Editing a minibinder against a bacterial AbiTii domain-containing protein

Here is the target: MPTEQLFRIKSQLSTKELTVSDGLLLTLRALRGHLPENRLLWLNRELLGYRPEDLEEFSPPEPKKNVFPRIVMLWSPARKQHEEEKLTSPRYRYLQGTWGKLNESGGITTVAAPQLLEKSIFCNIGLQQLEAQLQEMEDQEGSLFSMSHDLETGAEFYCFARELSRIAEAVRIKLCQFIDEAMQELG

And here is the starting binder, 68 residues long: MFRRLSFEQAMRLFKQQFKNIKKFFKREYKKAKNEEERRRALREAIKAYRQALQFMREYLRIYRRANQ

Modelled complex:
Amino acid sequence: MPTEQLFRIKSQLSTKELTVSDGLLLTLRALRGHLPENRLLWLNRELLGYRPEDLEEFSPPEPKKNVFPRIVMLWSPARKQHEEEKLTSPRYRYLQGTWGKLNESGGITTVAAPQLLEKSIFCNIGLQQLEAQLQEMEDQEGSLFSMSHDLETGAEFYCFARELSRIAEAVRIKLCQFIDEAMQELG
Amino acid sequence: MFRRLSFEQAMRLFKQQFKNIKKFFKREYKKAKNEEERRRALREAIKAYRQALQFMREYLRIYRRANQ
């Protein structure tokens, strides 16, 4: 009976006997064949990561490139994009930090102005990878880490390691809520 | 793999942030067509500077606690 398995999974998540990624995997296995696949989509995305097509669902439509870019640049698109992301994307997946470029020898380099003002990025890695990274960061929770690299500019995004812990715990809570809803539906 | 920043690297990051905010402000101020745009550039620079200060202060608070 999936409800008995789900209850045990929730209990082990609540006491932290299970990692979040193991809880996601076990929940997926217990519910496959019992709920439609679209109901399992969130579990898959959190376990394995968000693909580019998944991000299209959450990102605002890109404006077409303007022949006269100064017009587009003067408007405040960061505020508009932020509001649209709040409405469509999982807020808990945004890392707070800053862009920088530290590994240039011999010269002064600058981060592009849009990146200078961008203080958050979407974290697309799955909980399996995220928890593996947290394990490697043990005893370094307060340190700053390079979390992303922009190949076009060579800039890196830096944030506190605790940002990953915050994502993992947010998913743990939401997974327990998801399990409760599933047990109620199946019960 | 995520790469940890040393204390020296973190200090360089903060210095880079402040320098880039100053460059951004100077550029936007020069491009401004009227007083409203100049005032907006100043407000954006002050906001960015406060956020950079807050980020640096948080790092230093954690660093001091971890190295006591």

The binder's opening loop runs alongside target strand residues L144 to S146, while its two helices cover a surface that includes target T98, L116, Y158 and F160. All structures and binding outcomes here are computed, not measured. Each design is made from the best so far, which we call the reference.

Binder R3 forms a salt bridge with target E156, L13 touches target T98 and Y158, and F14 touches target L144. So if I introduce R3F/L13V/F14D, does binding go down? Yes, predicted binding drops sharply, and no reliable complex emerges. Losing the charge pair and placing an acid beside leucine are plausible causes.

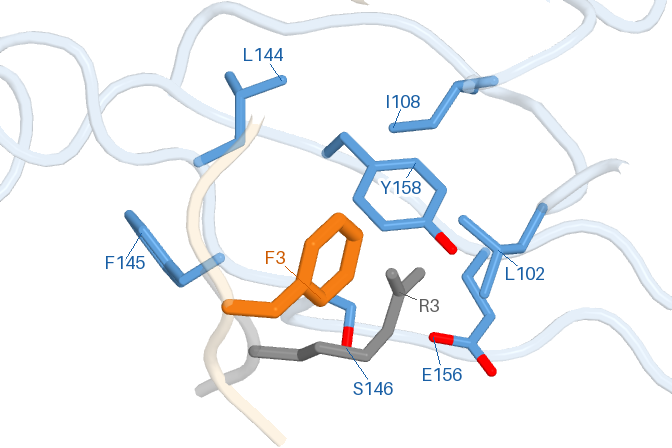
R3F near target S146 and E156, with the old side chain gray, the new one orange and target residues blue. Each close-up shows one of several predicted models, with close polar atoms joined by dashes; the text follows the consensus of the predictions, so the two can differ.

In which direction does E44R/I62L push binding, when E44 has no lasting contact and I62 rests on target G142 and F160? Upward, in the prediction, making this the reference. R44 stays free, L62 keeps the same partners, and binder R4 gains a hydrogen bond to target Q140. These contacts hardly explain the gain.

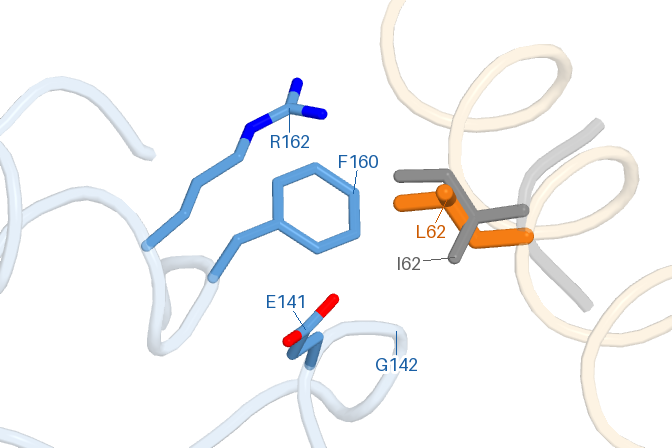
I62L beside target G142 and F160.

Binder R3 pairs with target E156, R12 grazes target L102, and R27 hydrogen-bonds to target A112's backbone. Would R3M/R12Y/R27Q bind less well than the reference? Yes, it is predicted to. Y12 reaches target G107 and I108, but that may not repay the lost salt bridge and the lost bond to A112.

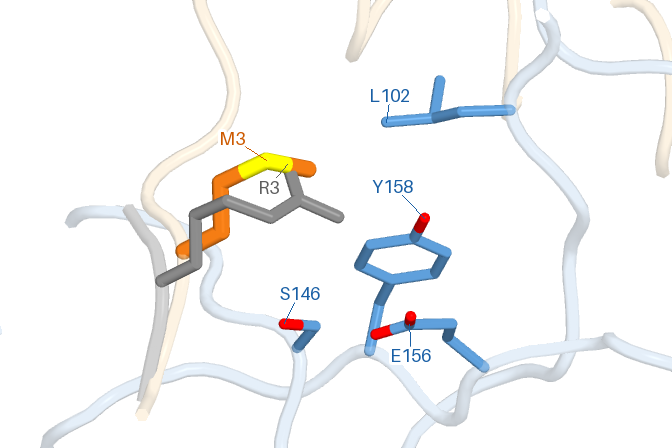
R3M beside target S146 and E156.

Binder L5 nestles among target L102, L144 and Y158, and Q9 brushes that same L102. Does L5W/Q9F retain, exceed or fall short of the reference's binding? It falls far short in the model, with no dependable placement. Tryptophan may be too bulky for leucine's niche.

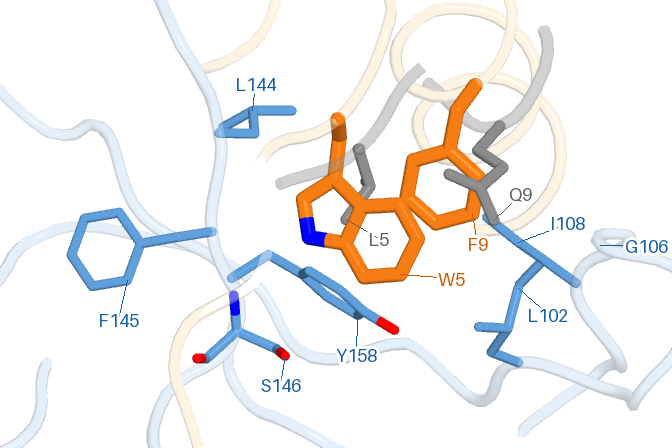
L5W/Q9F among target L102, L144 and Y158.

Binder Q16 lies against target G100 and bonds to target K101's backbone, while N20 skims target T110. Which way does binding move with Q16N/N20S? Upward, by prediction, and we keep both edits. N16 preserves the bond, while S20 meets target T110 and L116 and hydrogen-bonds to target V111's backbone. Shorter polar side chains seem to fit this exposed backbone.

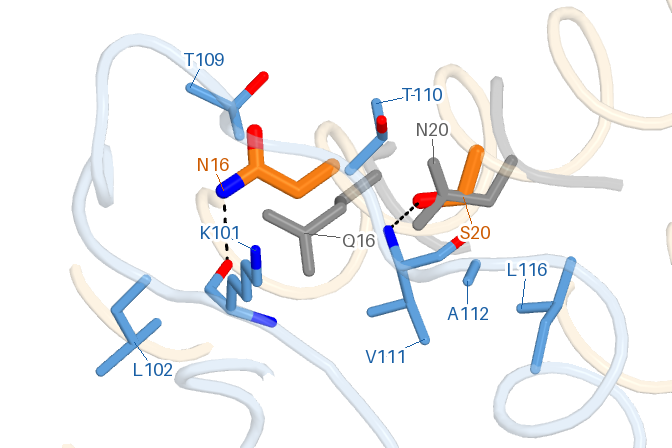
Q16N/N20S near target K101, T110 and V111.

Does A10M/N16S strengthen binding, given that A10 scarcely reaches target L144 and N16 bonds to target K101? No, predicted binding gets much weaker. M10 meets target L144, S16 switches to target T110's backbone, and the opening loop loses contacts with target M137 and S143. Either edit may shift how the binder sits.

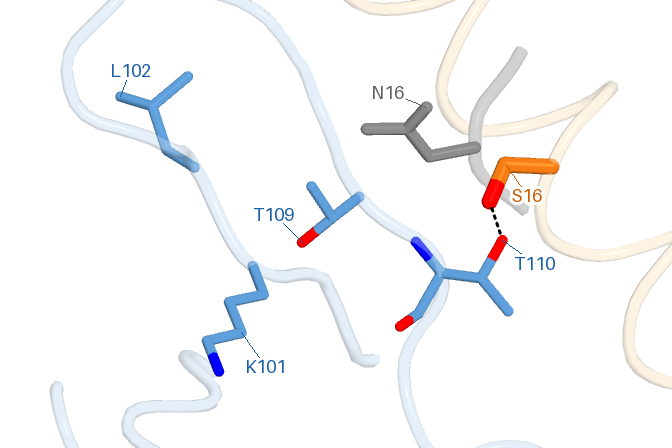
N16S near target K101 and T110.

Binder F2 sits among target I125, Q133, M137, F145, M147 and L164, and Q9 touches target L102. If I introduce F2L/Q9A, does binding go down? Yes, steeply in the model. A9 keeps its partner, but L2 loses target I125 and F145, suggesting that leucine underfills this largely hydrophobic pocket.

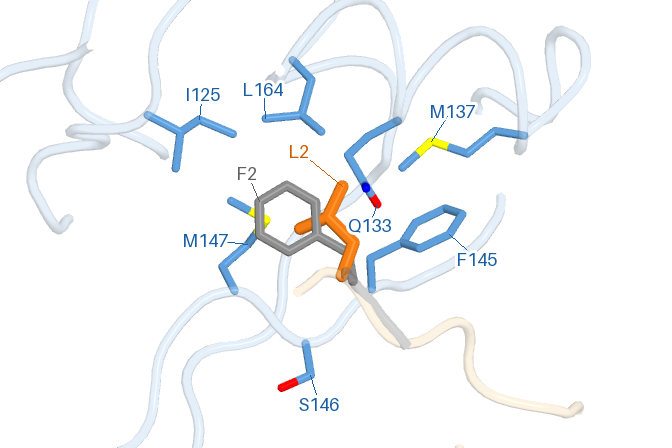
F2L among target I125, M137 and F145.

Binder Y59 covers target L144 and F160, and L62 covers target G142 and F160. Where does Y59L/L62S push binding? Far downward, by prediction. L59 loses target L144, and S62 leaves target F160 while hydrogen-bonding to target R162. That bond probably cannot replace the hydrophobic cover.

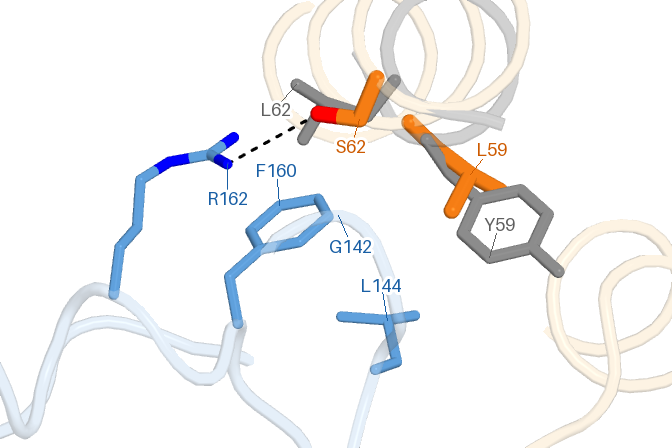
Y59L/L62S near target L144, F160 and R162.

Binder R44 now leans on target F68, while Q54 has no regular partner. Would R44V/Q54E bind less well than the reference? No, it is expected to bind better, and becomes the reference. V44 only grazes target A113 and L117, and E54 stays free, but binder F24 gains target P114 and binder K47 gains target L117. Removing the long arginine may let these neighbours settle.

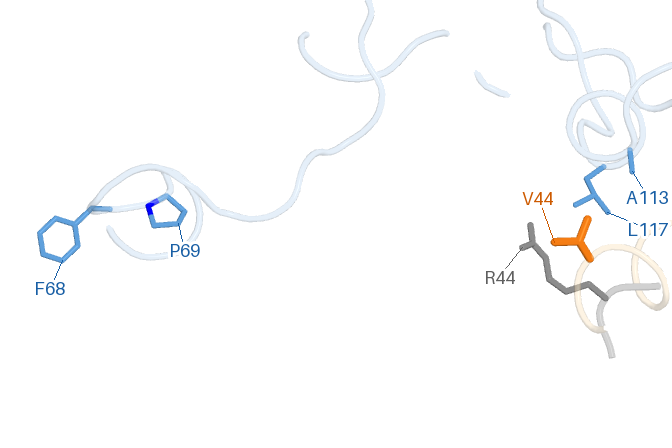
R44V near target F68, A113 and L117.

With R12 against target L102 and V44 lightly touching target A113 and L117, does R12W/V44I match, beat or trail the reference? Its predicted binding trails by a long way. I44 meets target L117, W12 merely brushes target I108, and the contacts just gained by binder F24 and K47 vanish. Added bulk may displace the helices.

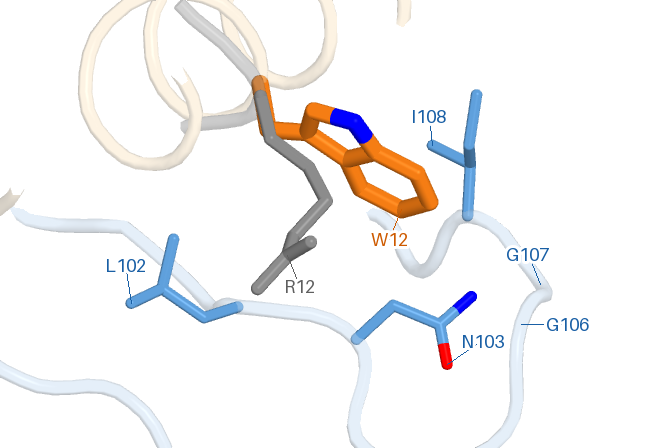
R12W near target L102 and I108.

Binder Q17 hydrogen-bonds to target T98 and W99, and S20 to target V111. Which way does binding move with Q17R/S20D? Sharply downward in the model. R17 keeps its bonds and adds one to target L116, but D20 loses serine's bond. Aspartate's charged side chain cannot donate a hydrogen bond, which may matter beside this backbone.

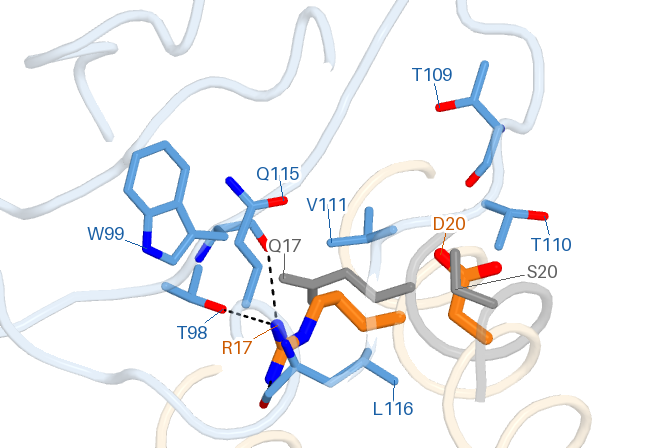
Q17R/S20D near target T98, V111 and L116.

Binder F2 fills its pocket, and Q51 bonds to the backbone of target L116 and L117. Does F2Y/Q51E strengthen binding? No, predicted binding weakens. Y2 keeps the pocket contacts, whereas E51 loses those bonds and touches only target K119. The missing amide donor is a likely cause, though burying tyrosine's hydroxyl could also cost something.

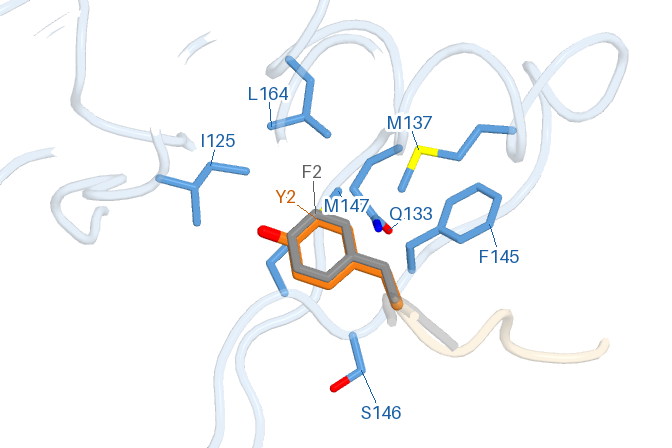
F2Y among target Q133, M137 and F145.

Binder L13 touches target G100 and Y158, while E58 touches target F160 and pairs with target R162. So if I introduce L13V/E58D, does binding go down? No, the prediction holds about steady, and the reference stays. V13 meets target L102 and Y158, and D58 loses contact. The salt bridge seems dispensable, unless valine offsets its loss.

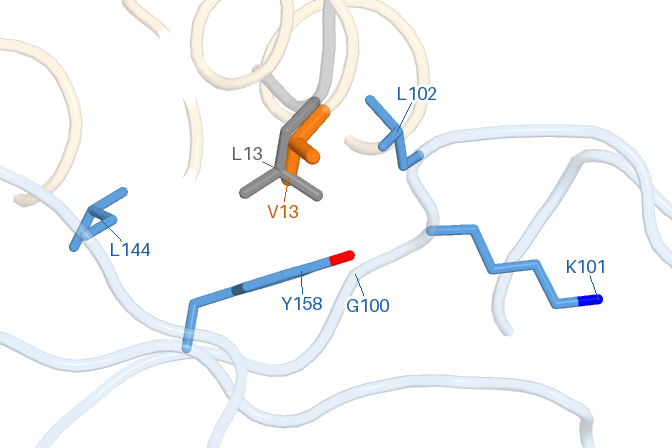
L13V near target G100, L102 and Y158.

Binder L13 still touches target G100 and Y158, F24 lies on target A113 and P114, and A52 has no stable contact. In which direction does L13V/F24W/A52T push binding? Upward, as computed, and all three edits carry forward. V13 again reaches target L102, T52 stays free, and W24 adds target A112, while binder V44 settles on target A113 and P114. The broader ring may cover this patch better, though no design isolates it.

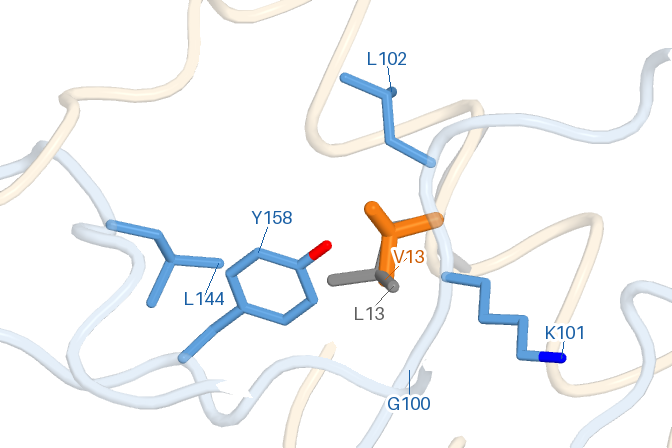
L13V beside target L102, L144 and Y158.

Binder R3 and E58 pair with target E156 and R162 respectively, and V44 rests on target A113 and P114. Would R3E/V44A/E58Q bind less well? Yes, according to the model. Both salt bridges disappear, and A44 only skims target L117. Binder E3 keeps its backbone bond to target S146 but probably repels target E156.

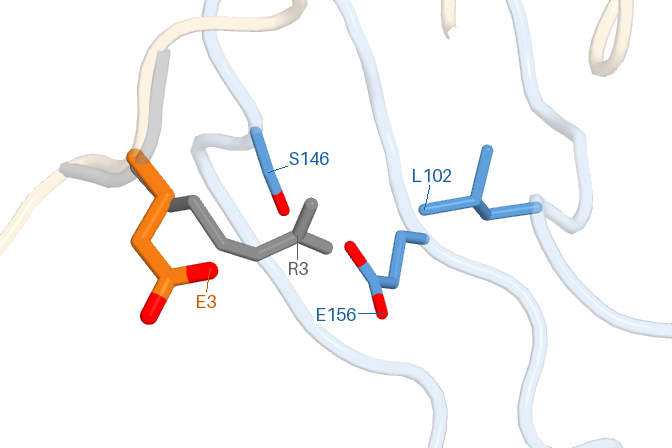
R3E near target S146 and E156.

Binder L5 touches target L144 and Y158, N16 bonds to the backbone of target K101 and L102, and K19 is unengaged. Does L5I/N16A/K19R retain, exceed or fall short of the reference's binding? It falls short, by prediction. I5 keeps its contacts and adds target F145, and R19 stays free, so suspicion falls on alanine's loss of the hydrogen bonds.

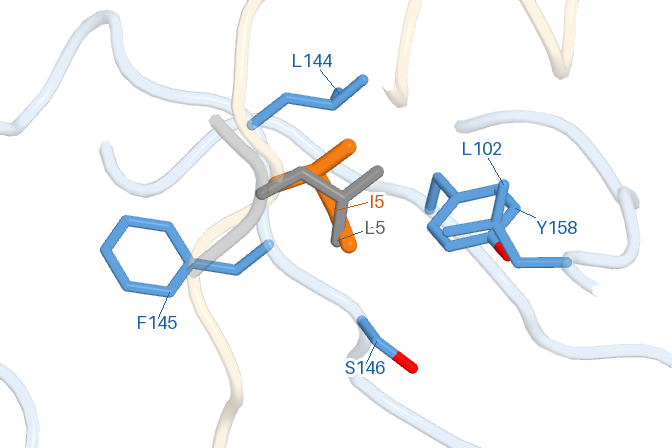
L5I beside target L144, F145 and Y158.

Binder F2 occupies its pocket, A10 grazes target L144, and F55 spans target G97, T98, L144 and F160. Does F2T/A10Y/F55Q strengthen binding? No, predicted binding is far weaker, without a trustworthy complex. Replacing two interface rings with polar groups probably strips away packing, and tyrosine may crowd position 10.

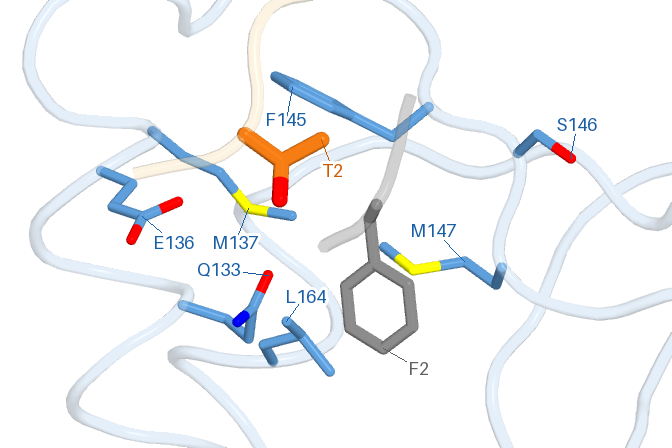
F2T laid onto the reference's pose, near target M137, F145 and M147.

The best design overall is the one produced by L13V/F24W/A52T. Relative to the start it carries L13V/Q16N/N20S/F24W/E44V/A52T/Q54E/I62L, and it is predicted to bind far better, with a confidently modelled interface.

Its sequence is: MFRRLSFEQAMRVFKNQFKSIKKWFKREYKKAKNEEERRRALRVAIKAYRQTLEFMREYLRLYRRANQ

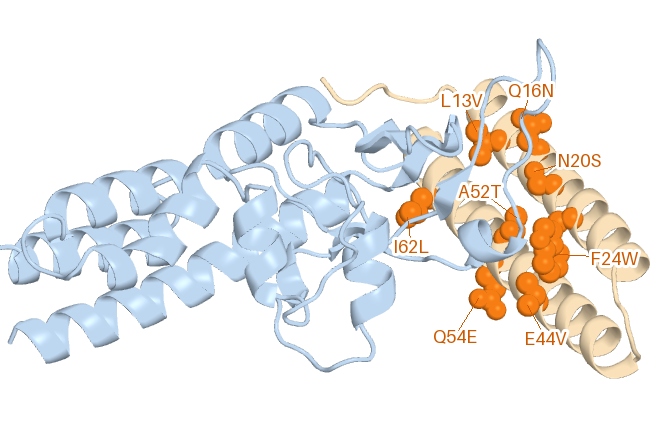
The final complex, with the target pale blue, the binder pale orange and side chains changed from the start as orange spheres.

What, then, does this target want? Since the edits come in groups, the lesson for each position is an inference. In the binder's opening loop, the predictions favor phenylalanine at 2 for the hydrophobic pocket, arginine at 3 opposite target E156, and leucine at 5, with the backbone paired to target L144 and S146. They favor aromatic residues at binder 55 and 59 and leucine at 62 over the patch formed by target L144 and F160.

Along the target's exposed backbone, they favor neutral hydrogen-bond donors: binder N16, Q17, S20 and Q51. Around target A113 and P114, they favor a broad ring at binder 24 and a compact valine at 44. They weigh against shrinking the hydrophobic anchors at binder 2, 55, 59 and 62, adding bulk at 5, 10 or 12, and placing acids at 3, 14, 20 or 51.